# Fitting a nanobody to a DUF2442 domain

A tryptophan lies on a β-strand of this target, a bacterial DUF2442 domain-containing protein, with charged residues nearby and a hydrophobic stretch of helix beside the strands. The binder is a nanobody of 123 residues.

Target sequence: MSISANKPLAKNVKFDTDMMWLELVDGRKLGVPLAYFPRLLNAQLEQCQHYEISGGGSGLHWDELDEDISVEYLLMGIGDRARSYSSSENLAA

Starting nanobody: QVQLVESGGGLAKPGGSLRLSCVATGTIGEIFFMGWYRQAPGKDRELVAEISRSGITEYADSVKGRFTISRDDAKNAVYLQMSDLKSEDTAVYYCNIQAPDSRDPIILLSAYWGQGTRVTVSS

Folding the sequences together gives this model.
């Protein structure tokens, strides 16, 4: 099930202590704990800031850290290692 | 049920100053971001300034060095001190706050908007 009327696309990423904040083109902000991504958590801030936006905003890539992140999967919570939320909760809304 | 009450707009001369205020009321969680956007006639709404809960600020290039954003979390308020005003600053200024909807480890913020306060800088 679609999570929005438009594909979620990142235009900017900022790092703040133990979080990274994705700014989406539709104006929403998505906060992701760095603990979810150990390669980012353990990297220097400068390395984290050297990301590339791929797929027109659908993905983030850190060549130095060999890390790729899908914006869609973050928004749906599929990348959460500790849990998987059923799409049925979103459909009920 | 969140309401944003903006104040402090009005008429200024070039080189003058104004201070915008916005107070959020109602049932609202922790506010992660507070900010100001503006929209001049015939133009798209643009970010003017934003401040995070940790105090990290962002400014549009056109206002850097002239405008200062600040927040008061005890009052759920955000302020924009505008100095050295120019005719190009004429616009409707909108207060924006962003607060979480849920307790998920991956936090999606909802945006709340004021109705706008007019700033006119007459040359």
């Amino acid at each position: 099930m679609s999570i929005s009327a438009n594909k979620p696309l990142a235009k900017n990423v900022k790092f703040d202590t133990d979080m990274m904040w994705l700014e989406l083109v539709d104006g929403r902000k998505l906060g992701v704990p760095l603990a979810y991504f150990p390669r980012l958590l353990n990297a220097q801030l400068e390395q984290c800031q050297h990301y590339e936006i791929s797929g027109g905003g659908s993905g983030l890539h850190w060549d130095e850290l060999d890390e790729d992140i899908s914006v869609e999967y973050l928004l749906m919570g599929i990348g959460d290692r500790a849990r998987s939320y059923s799409s049925s909760e979103n459909l009920a809304a | 049920q969140v309401q944003l009450v903006e104040s402090g707009g009005g008429l200024a001369k070039p080189g003058g100053s104004l201070r915008l205020s916005c107070v959020a009321t109602g049932t609202i969680g922790e506010i992660f971001f507070m900010g100001w956007y503006r929209q001049a006639p015939g133009k798209d709404r643009e970010l003017v300034a934003e401040i995070s809960r940790s105090g990290i600020t962002e400014y549009a290039d056109s206002v850097k060095g002239r405008f200062t954003i600040s927040r008061d979390d005890a009052k759920n308020a955000v302020y924009l001190q505008m100095s050295d005003l120019k005719s190009e600053d004429t616009a409707v200024y909108y207060c924006n706050i962003q607060a979480p909807d849920s307790r998920d480890p991956i936090i999606l913020l909802s945006a709340y908007w004021g109705q706008g306060t007019r700033v006119t800088v007459s040359s």

All structures here are computer models, and all effects on binding are predictions drawn from them, not measurements. Numbering runs sequentially along each chain, without an antibody scheme.

At the start, the nanobody's CDR1 rests Phe32 and Phe33 on that tryptophan, Trp21. In CDR2, Glu50 and Glu58 form salt bridges with target Lys29 and Lys14, respectively. CDR3 pairs its backbone with the target strand at Lys29 and Gly31 and reaches the helix. Each variant is built from the best design so far, called the working design, and compared with it.

## The CDR3 strand and the aromatic patch

Problem. What happens when CDR3 receives I106P+L109T?

Solution. The pair is predicted to improve binding and becomes the working design. Ile106 lay against target Leu30 and Leu74, whereas Pro106 meets Ile78. Thr109 keeps the leucine's contact with target Trp21 and its backbone pairing with Lys29, and trades packing on Lys29 for another hydrogen bond to that residue's backbone.

Elsewhere, binder Ser52 gains a hydrogen bond to target Asp16, Gln98 gains one to the target backbone at Gly27, and Pro105 settles on target Pro33. A stiffer loop and a better secured strand may both help, but their contributions cannot be separated.

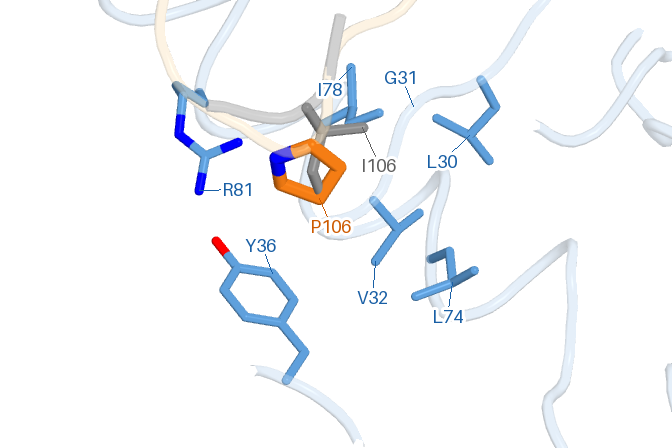
I106P near target Leu30, Leu74 and Ile78, with the old side chain gray, the new one orange and target residues blue. Only one of the repeated predictions is pictured each time, with dashes for its possible hydrogen bonds; only those that persist from model to model count as bonds in the text.

Problem. How does F32Y+Q98E, spanning CDR1 and CDR3, fare?

Solution. It comes out behind in the prediction and is dropped. Tyr32 rests on target Trp21 just as phenylalanine did. Glu98 still lies against target Lys29 but loses the hydrogen bond to Gly27. That loss is a plausible cause, despite a new salt bridge from binder Glu50 to target Lys14, though the tyrosine may also contribute.

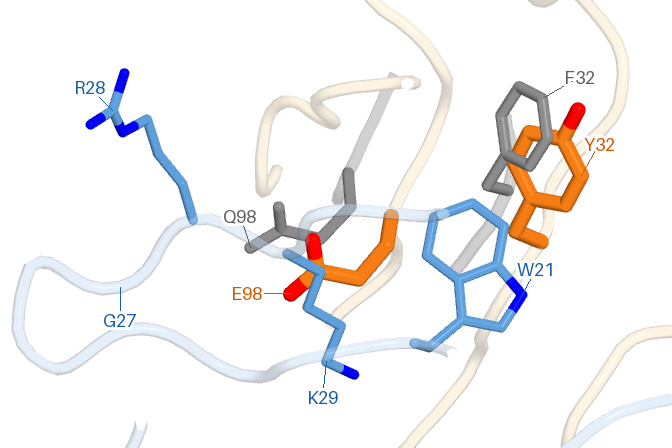
F32Y+Q98E with target Trp21, Gly27, Arg28 and Lys29.

Problem. What does P105Q+I107F do in CDR3?

Solution. Predicted binding is essentially unchanged, so the working design stays. The pose shifts. Gln105 only grazes target Leu75 and Gly79, giving up the proline's contact with Pro33 and backbone hydrogen bonds to Tyr36 and Arg81. Phe107 keeps the backbone pairing with target Gly31 but leaves Trp21 for Met19, Gly31 and Ile78. Gains and losses may cancel.

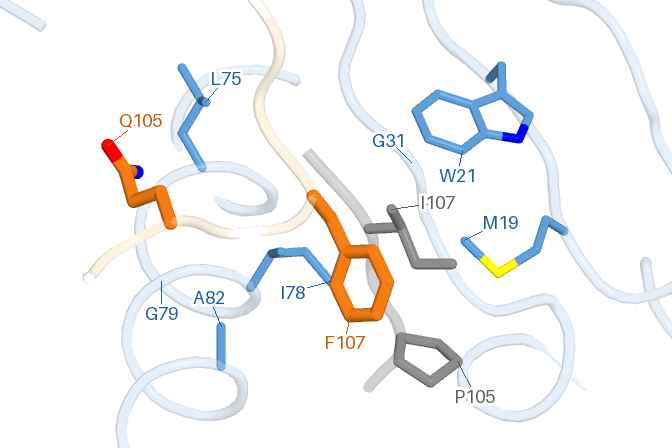
P105Q+I107F among target Met19, Trp21, Gly31, Leu75 and Ile78.

Problem. What follows from P106G, which removes a ring from CDR3?

Solution. The modelled interaction gets much weaker, and the variant is discarded. Pro106 sat against target Ile78, but with glycine no reliable binding arrangement emerges. Glycine offers no side chain and frees the backbone, so both packing and loop shape probably suffer.

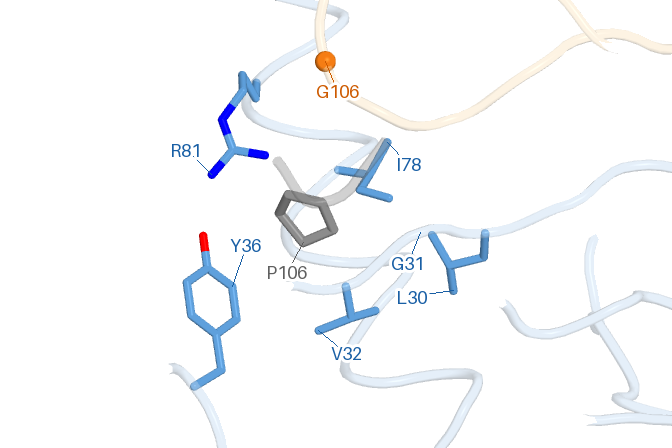
P106G overlaid on the earlier pose, near target Leu30, Tyr36 and Ile78.

Problem. How does F32E, an acid for an aromatic in CDR1, affect the interface?

Solution. It is computed to be favorable and joins the working design. Glu32 lies on target Trp21, as Phe32 did, with no new salt bridge. Its methylene groups can evidently stand in for the ring, but the contacts do not explain the gain.

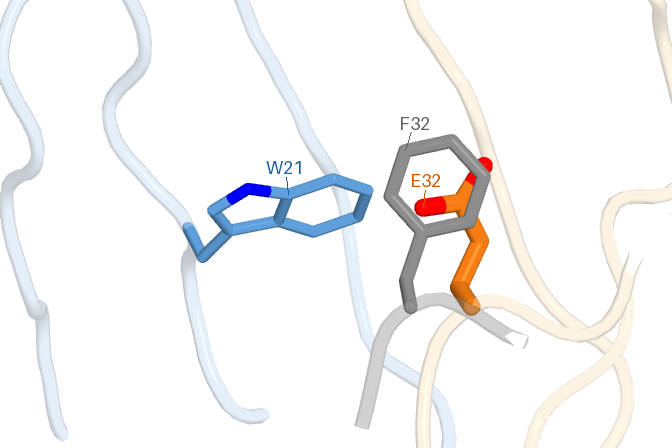
F32E beside target Trp21.

## Between the target's strands and helix

Problem. What is the effect of enlarging a CDR3 side chain with L108F?

Solution. The mutation is predicted to impair binding severely, and leucine stays. Leu108 fits against target Arg28, Leu30 and Leu75, spanning strand and helix. Phenylalanine touches these and Ile78 as well. The rigid ring may fit the space poorly even while reaching more of it.

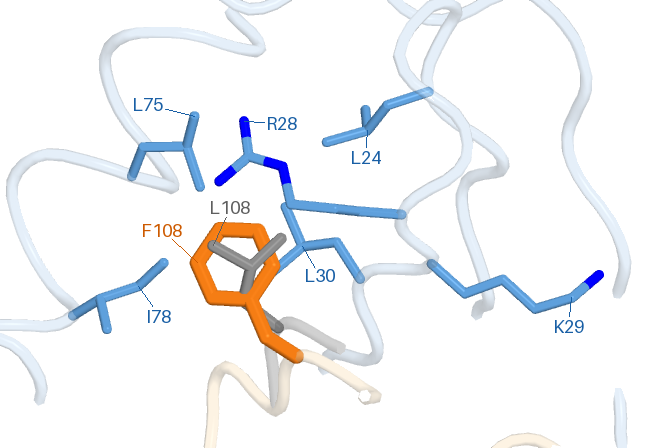
L108F among target Arg28, Leu30, Leu75 and Ile78.

Problem. What comes of combining CDR2 and CDR3 mutations in E50F+I107M?

Solution. This variant falls far behind in the prediction and is set aside. Glu50 formed a salt bridge with target Lys29, while Ile107 touched Trp21 and paired with Gly31. The variant has no dependable pose. Removing the lysine's charge partner is a reasonable suspect, but methionine may share responsibility.

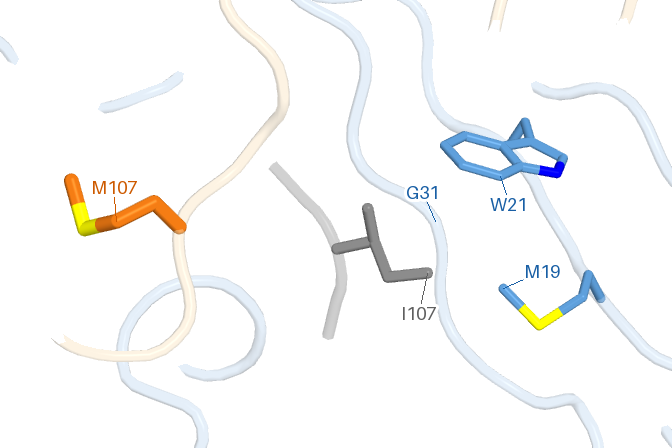
I107M, from E50F+I107M, overlaid on the earlier pose near target Met19, Trp21 and Gly31.

Problem. How does the CDR3 strand respond to I107P?

Solution. Proline is computed to be strongly unfavorable, so isoleucine remains. Pro107 retains the contact with target Trp21 and a backbone hydrogen bond with Gly31, against which it also packs. However, binder Pro105 leaves target Pro33. Proline has no backbone NH and suits strands poorly, so a third consecutive proline may distort the loop.

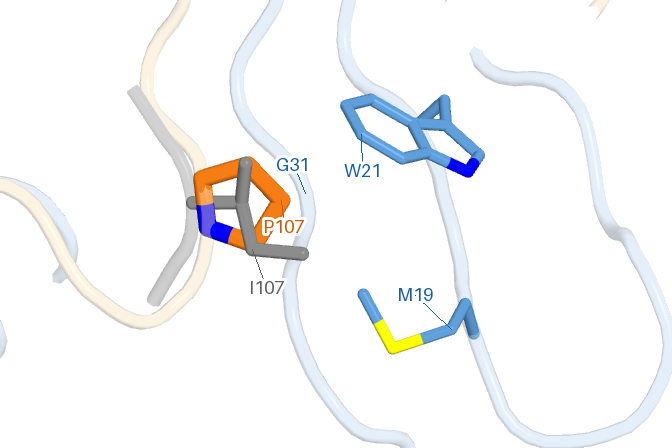
I107P near target Met19, Trp21 and Gly31, with the old binder overlaid on the new pose.

Problem. What does introducing a charge into CDR3 with L108E do?

Solution. It is predicted to diminish binding sharply and is not kept. Glu108 forms a salt bridge with target Arg28 and still touches Leu75, but loses Leu30, which binder Pro106 now meets. The ion pair apparently cannot repay the cost of putting a carboxylate where leucine fitted among hydrophobic groups.

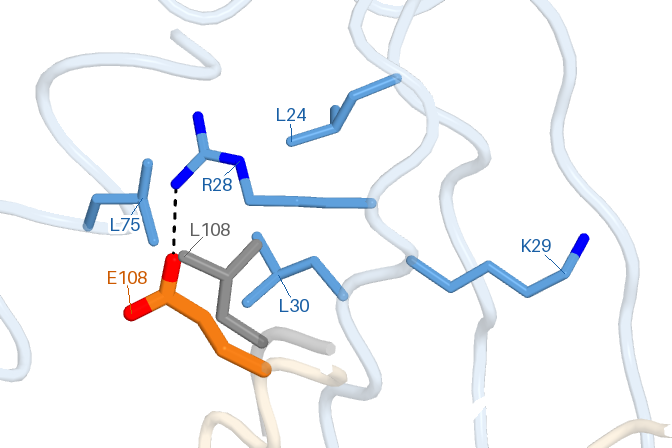
L108E with target Arg28, Leu30 and Leu75.

## Around target Gly27 and Arg28

Problem. How does the CDR3 mutation Q98E behave on its own?

Solution. The modelled interaction gets weaker, and glutamine is retained. Contact with target Lys29 persists, but the hydrogen bond to the Gly27 backbone disappears. Glutamine's amide can donate to a backbone carbonyl, which a carboxylate cannot do. This mutation could therefore account for the earlier result with F32Y+Q98E.

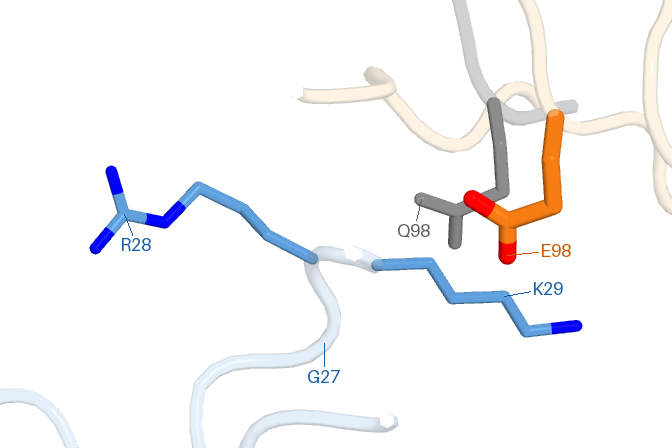
Q98E beside target Gly27, Arg28 and Lys29.

Problem. What happens with S110E, farther along CDR3?

Solution. It is predicted to boost binding and enters the working design. Ser110 had no consistent contact with the target, whereas the longer Glu110 reaches Arg28 and forms a salt bridge. Unlike L108E, this engages the arginine without sacrificing the leucine, which probably explains the difference.

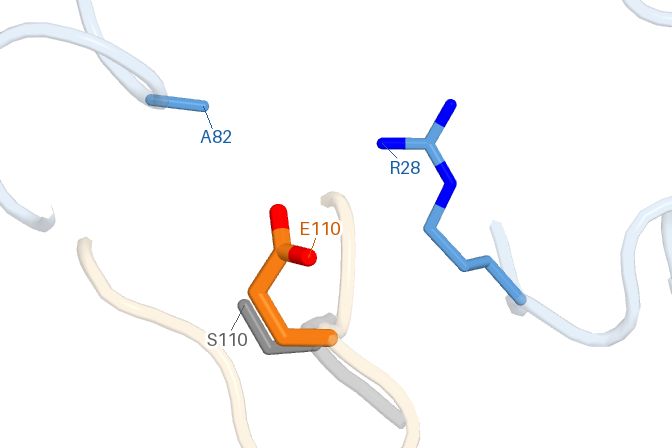
S110E near target Arg28 and Ala82, with the old binder overlaid on the new pose.

Problem. Where does E32Y+Q98T, in CDR1 and CDR3, leave the design?

Solution. It comes out far behind in the prediction and is abandoned. Tyr32 keeps the contact with target Trp21. Thr98 still touches target Lys29 but lacks the bond to Gly27, perhaps because it is too short. Binder Glu110 also loses its salt bridge to Arg28. Since the favorable Glu32 is removed too, neither mutation can take all the blame.

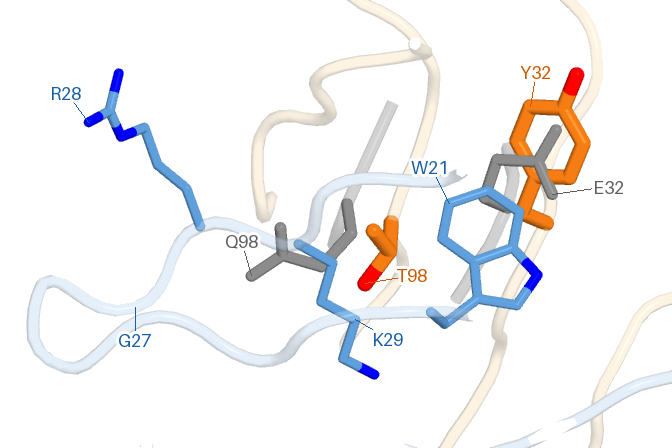
E32Y+Q98T with target Trp21, Gly27, Arg28 and Lys29.

## The CDR3 loop and neighboring CDR1

Problem. What is the result of placing a small polar residue in CDR3 with P106T?

Solution. The mutation is predicted to impair binding greatly, so proline stays. Where Pro106 met target Ile78, the threonine variant finds no convincing pose. Together with the glycine result, this suggests that the ring's restraint on the backbone matters.

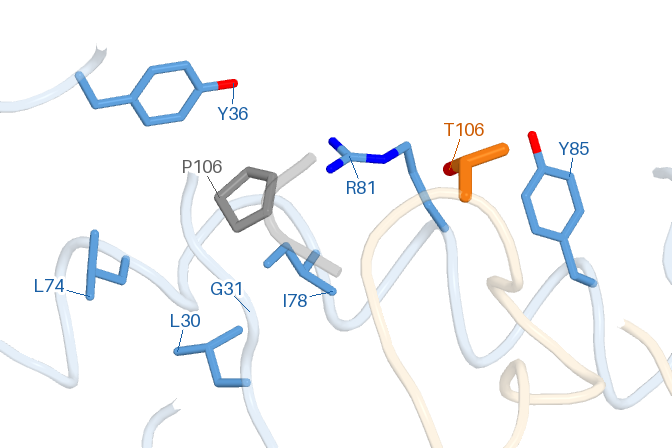
P106T overlaid on the earlier pose, near target Leu30, Tyr36, Leu74 and Ile78.

Problem. How do the CDR3 mutations Q98E+D101V act together?

Solution. The pair is computed to be unfavorable and is not carried forward. Neither Asp101 nor Val101 makes lasting contact with the target. Glu98 again keeps target Lys29 but loses Gly27, and binder Glu110 parts from Arg28. The result resembles Q98E alone, leaving the valine's effect unclear.

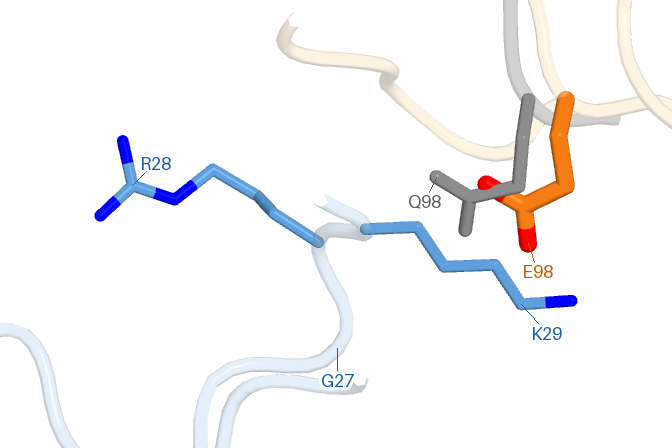
Q98E, from Q98E+D101V, beside target Gly27, Arg28 and Lys29.

Problem. What does L108Y, a ring with a hydroxyl, do in CDR3?

Solution. The modelled interaction becomes far weaker, and leucine is kept. Tyr108 preserves the contacts with target Arg28, Leu30 and Leu75, reaches Leu24, and hydrogen-bonds to Arg28. The contacts alone do not explain the loss. With phenylalanine and glutamate also disfavored, the site seems to need leucine's shape as well as its hydrophobicity.

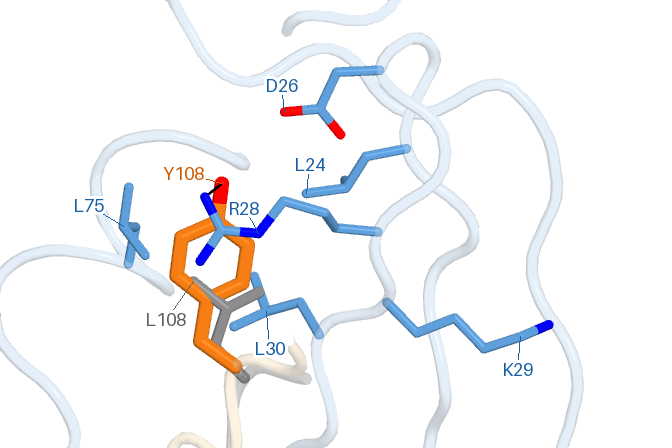
L108Y among target Leu24, Arg28, Leu30 and Leu75, with the old binder overlaid on the new pose.

Problem. How does P106V, a small hydrophobic replacement in CDR3, compare?

Solution. Valine is predicted to diminish binding substantially and is rejected. It keeps the proline's contact with target Ile78 and adds Leu30 and Tyr36. Yet binder Pro105 loses target Pro33, and Glu110 loses Arg28. These losses on both sides fit the idea that Pro106 positions the whole segment.

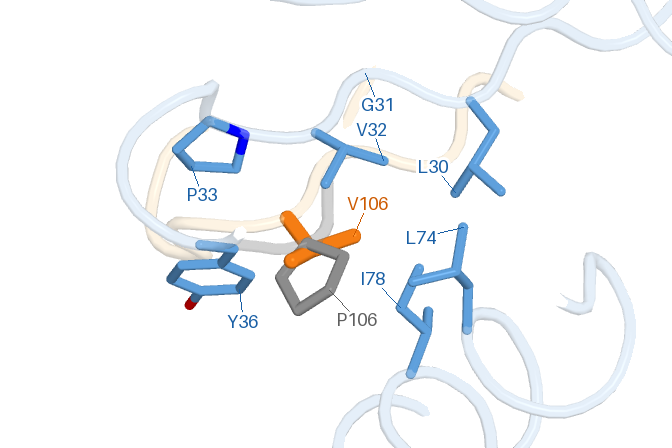
P106V among target Leu30, Pro33, Tyr36 and Ile78.

Problem. What does adding a hydroxyl in CDR1 with F33Y change?

Solution. The prediction is about level, and phenylalanine stays. Both rings lie against target Trp21 and Lys29. The hydroxyl gains no hydrogen bond to the target and appears simply to be tolerated.

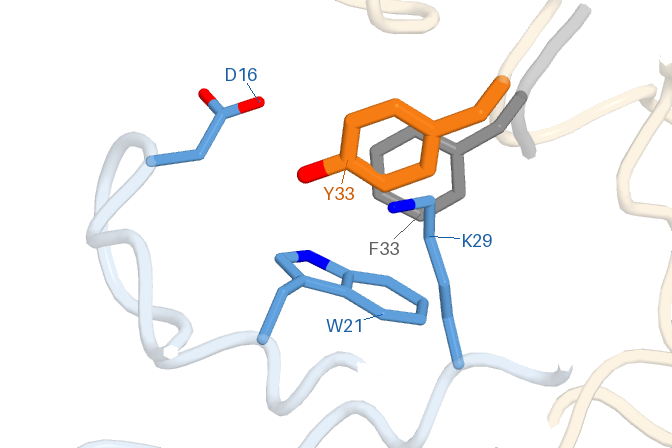
F33Y near target Asp16, Trp21 and Lys29.

## The whole interface

The best design carries F32E+I106P+L109T+S110E. It comes out far ahead of the starting nanobody in the prediction, and its interface is modelled with confidence.

Final nanobody: QVQLVESGGGLAKPGGSLRLSCVATGTIGEIEFMGWYRQAPGKDRELVAEISRSGITEYADSVKGRFTISRDDAKNAVYLQMSDLKSEDTAVYYCNIQAPDSRDPPILTEAYWGQGTRVTVSS

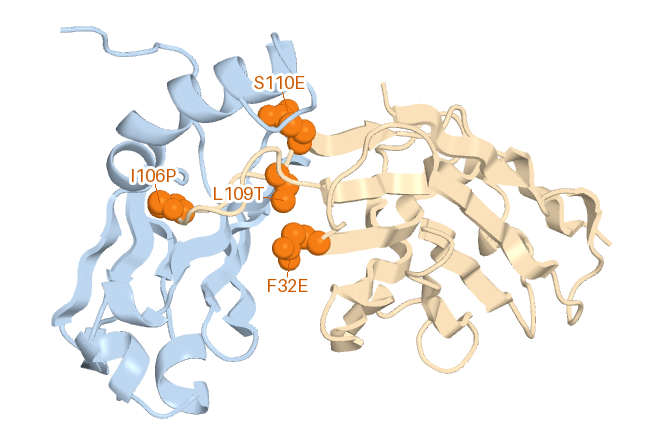
The final complex, with the target pale blue, the binder pale orange and side chains that differ from the start shown as orange spheres.

The predictions favor a CDR3 that pairs with the target strand at Lys29 and Gly31, here through Thr109 and Ile107. They favor proline at binder position 106, against target Ile78, and leucine at 108, between target Arg28, Leu30 and Leu75. Around target Trp21, binder position 33 accepts phenylalanine or tyrosine, while 32 does better with glutamate than phenylalanine.

The favored polar partners are Gln98 for the target's Gly27 backbone and Glu110 for its Arg28. The model also retains binder Glu50 and Glu58 opposite target Lys29 and Lys14, and Ser52 and Ser54 opposite Asp16, though none was tested alone.

The predictions argue against glycine, threonine or valine at binder position 106, proline at 107, aromatic or acidic residues at 108, and replacements at 98 that give up its hydrogen bond. On this target, extra contacts are not expected to help when they cost the loop its fit.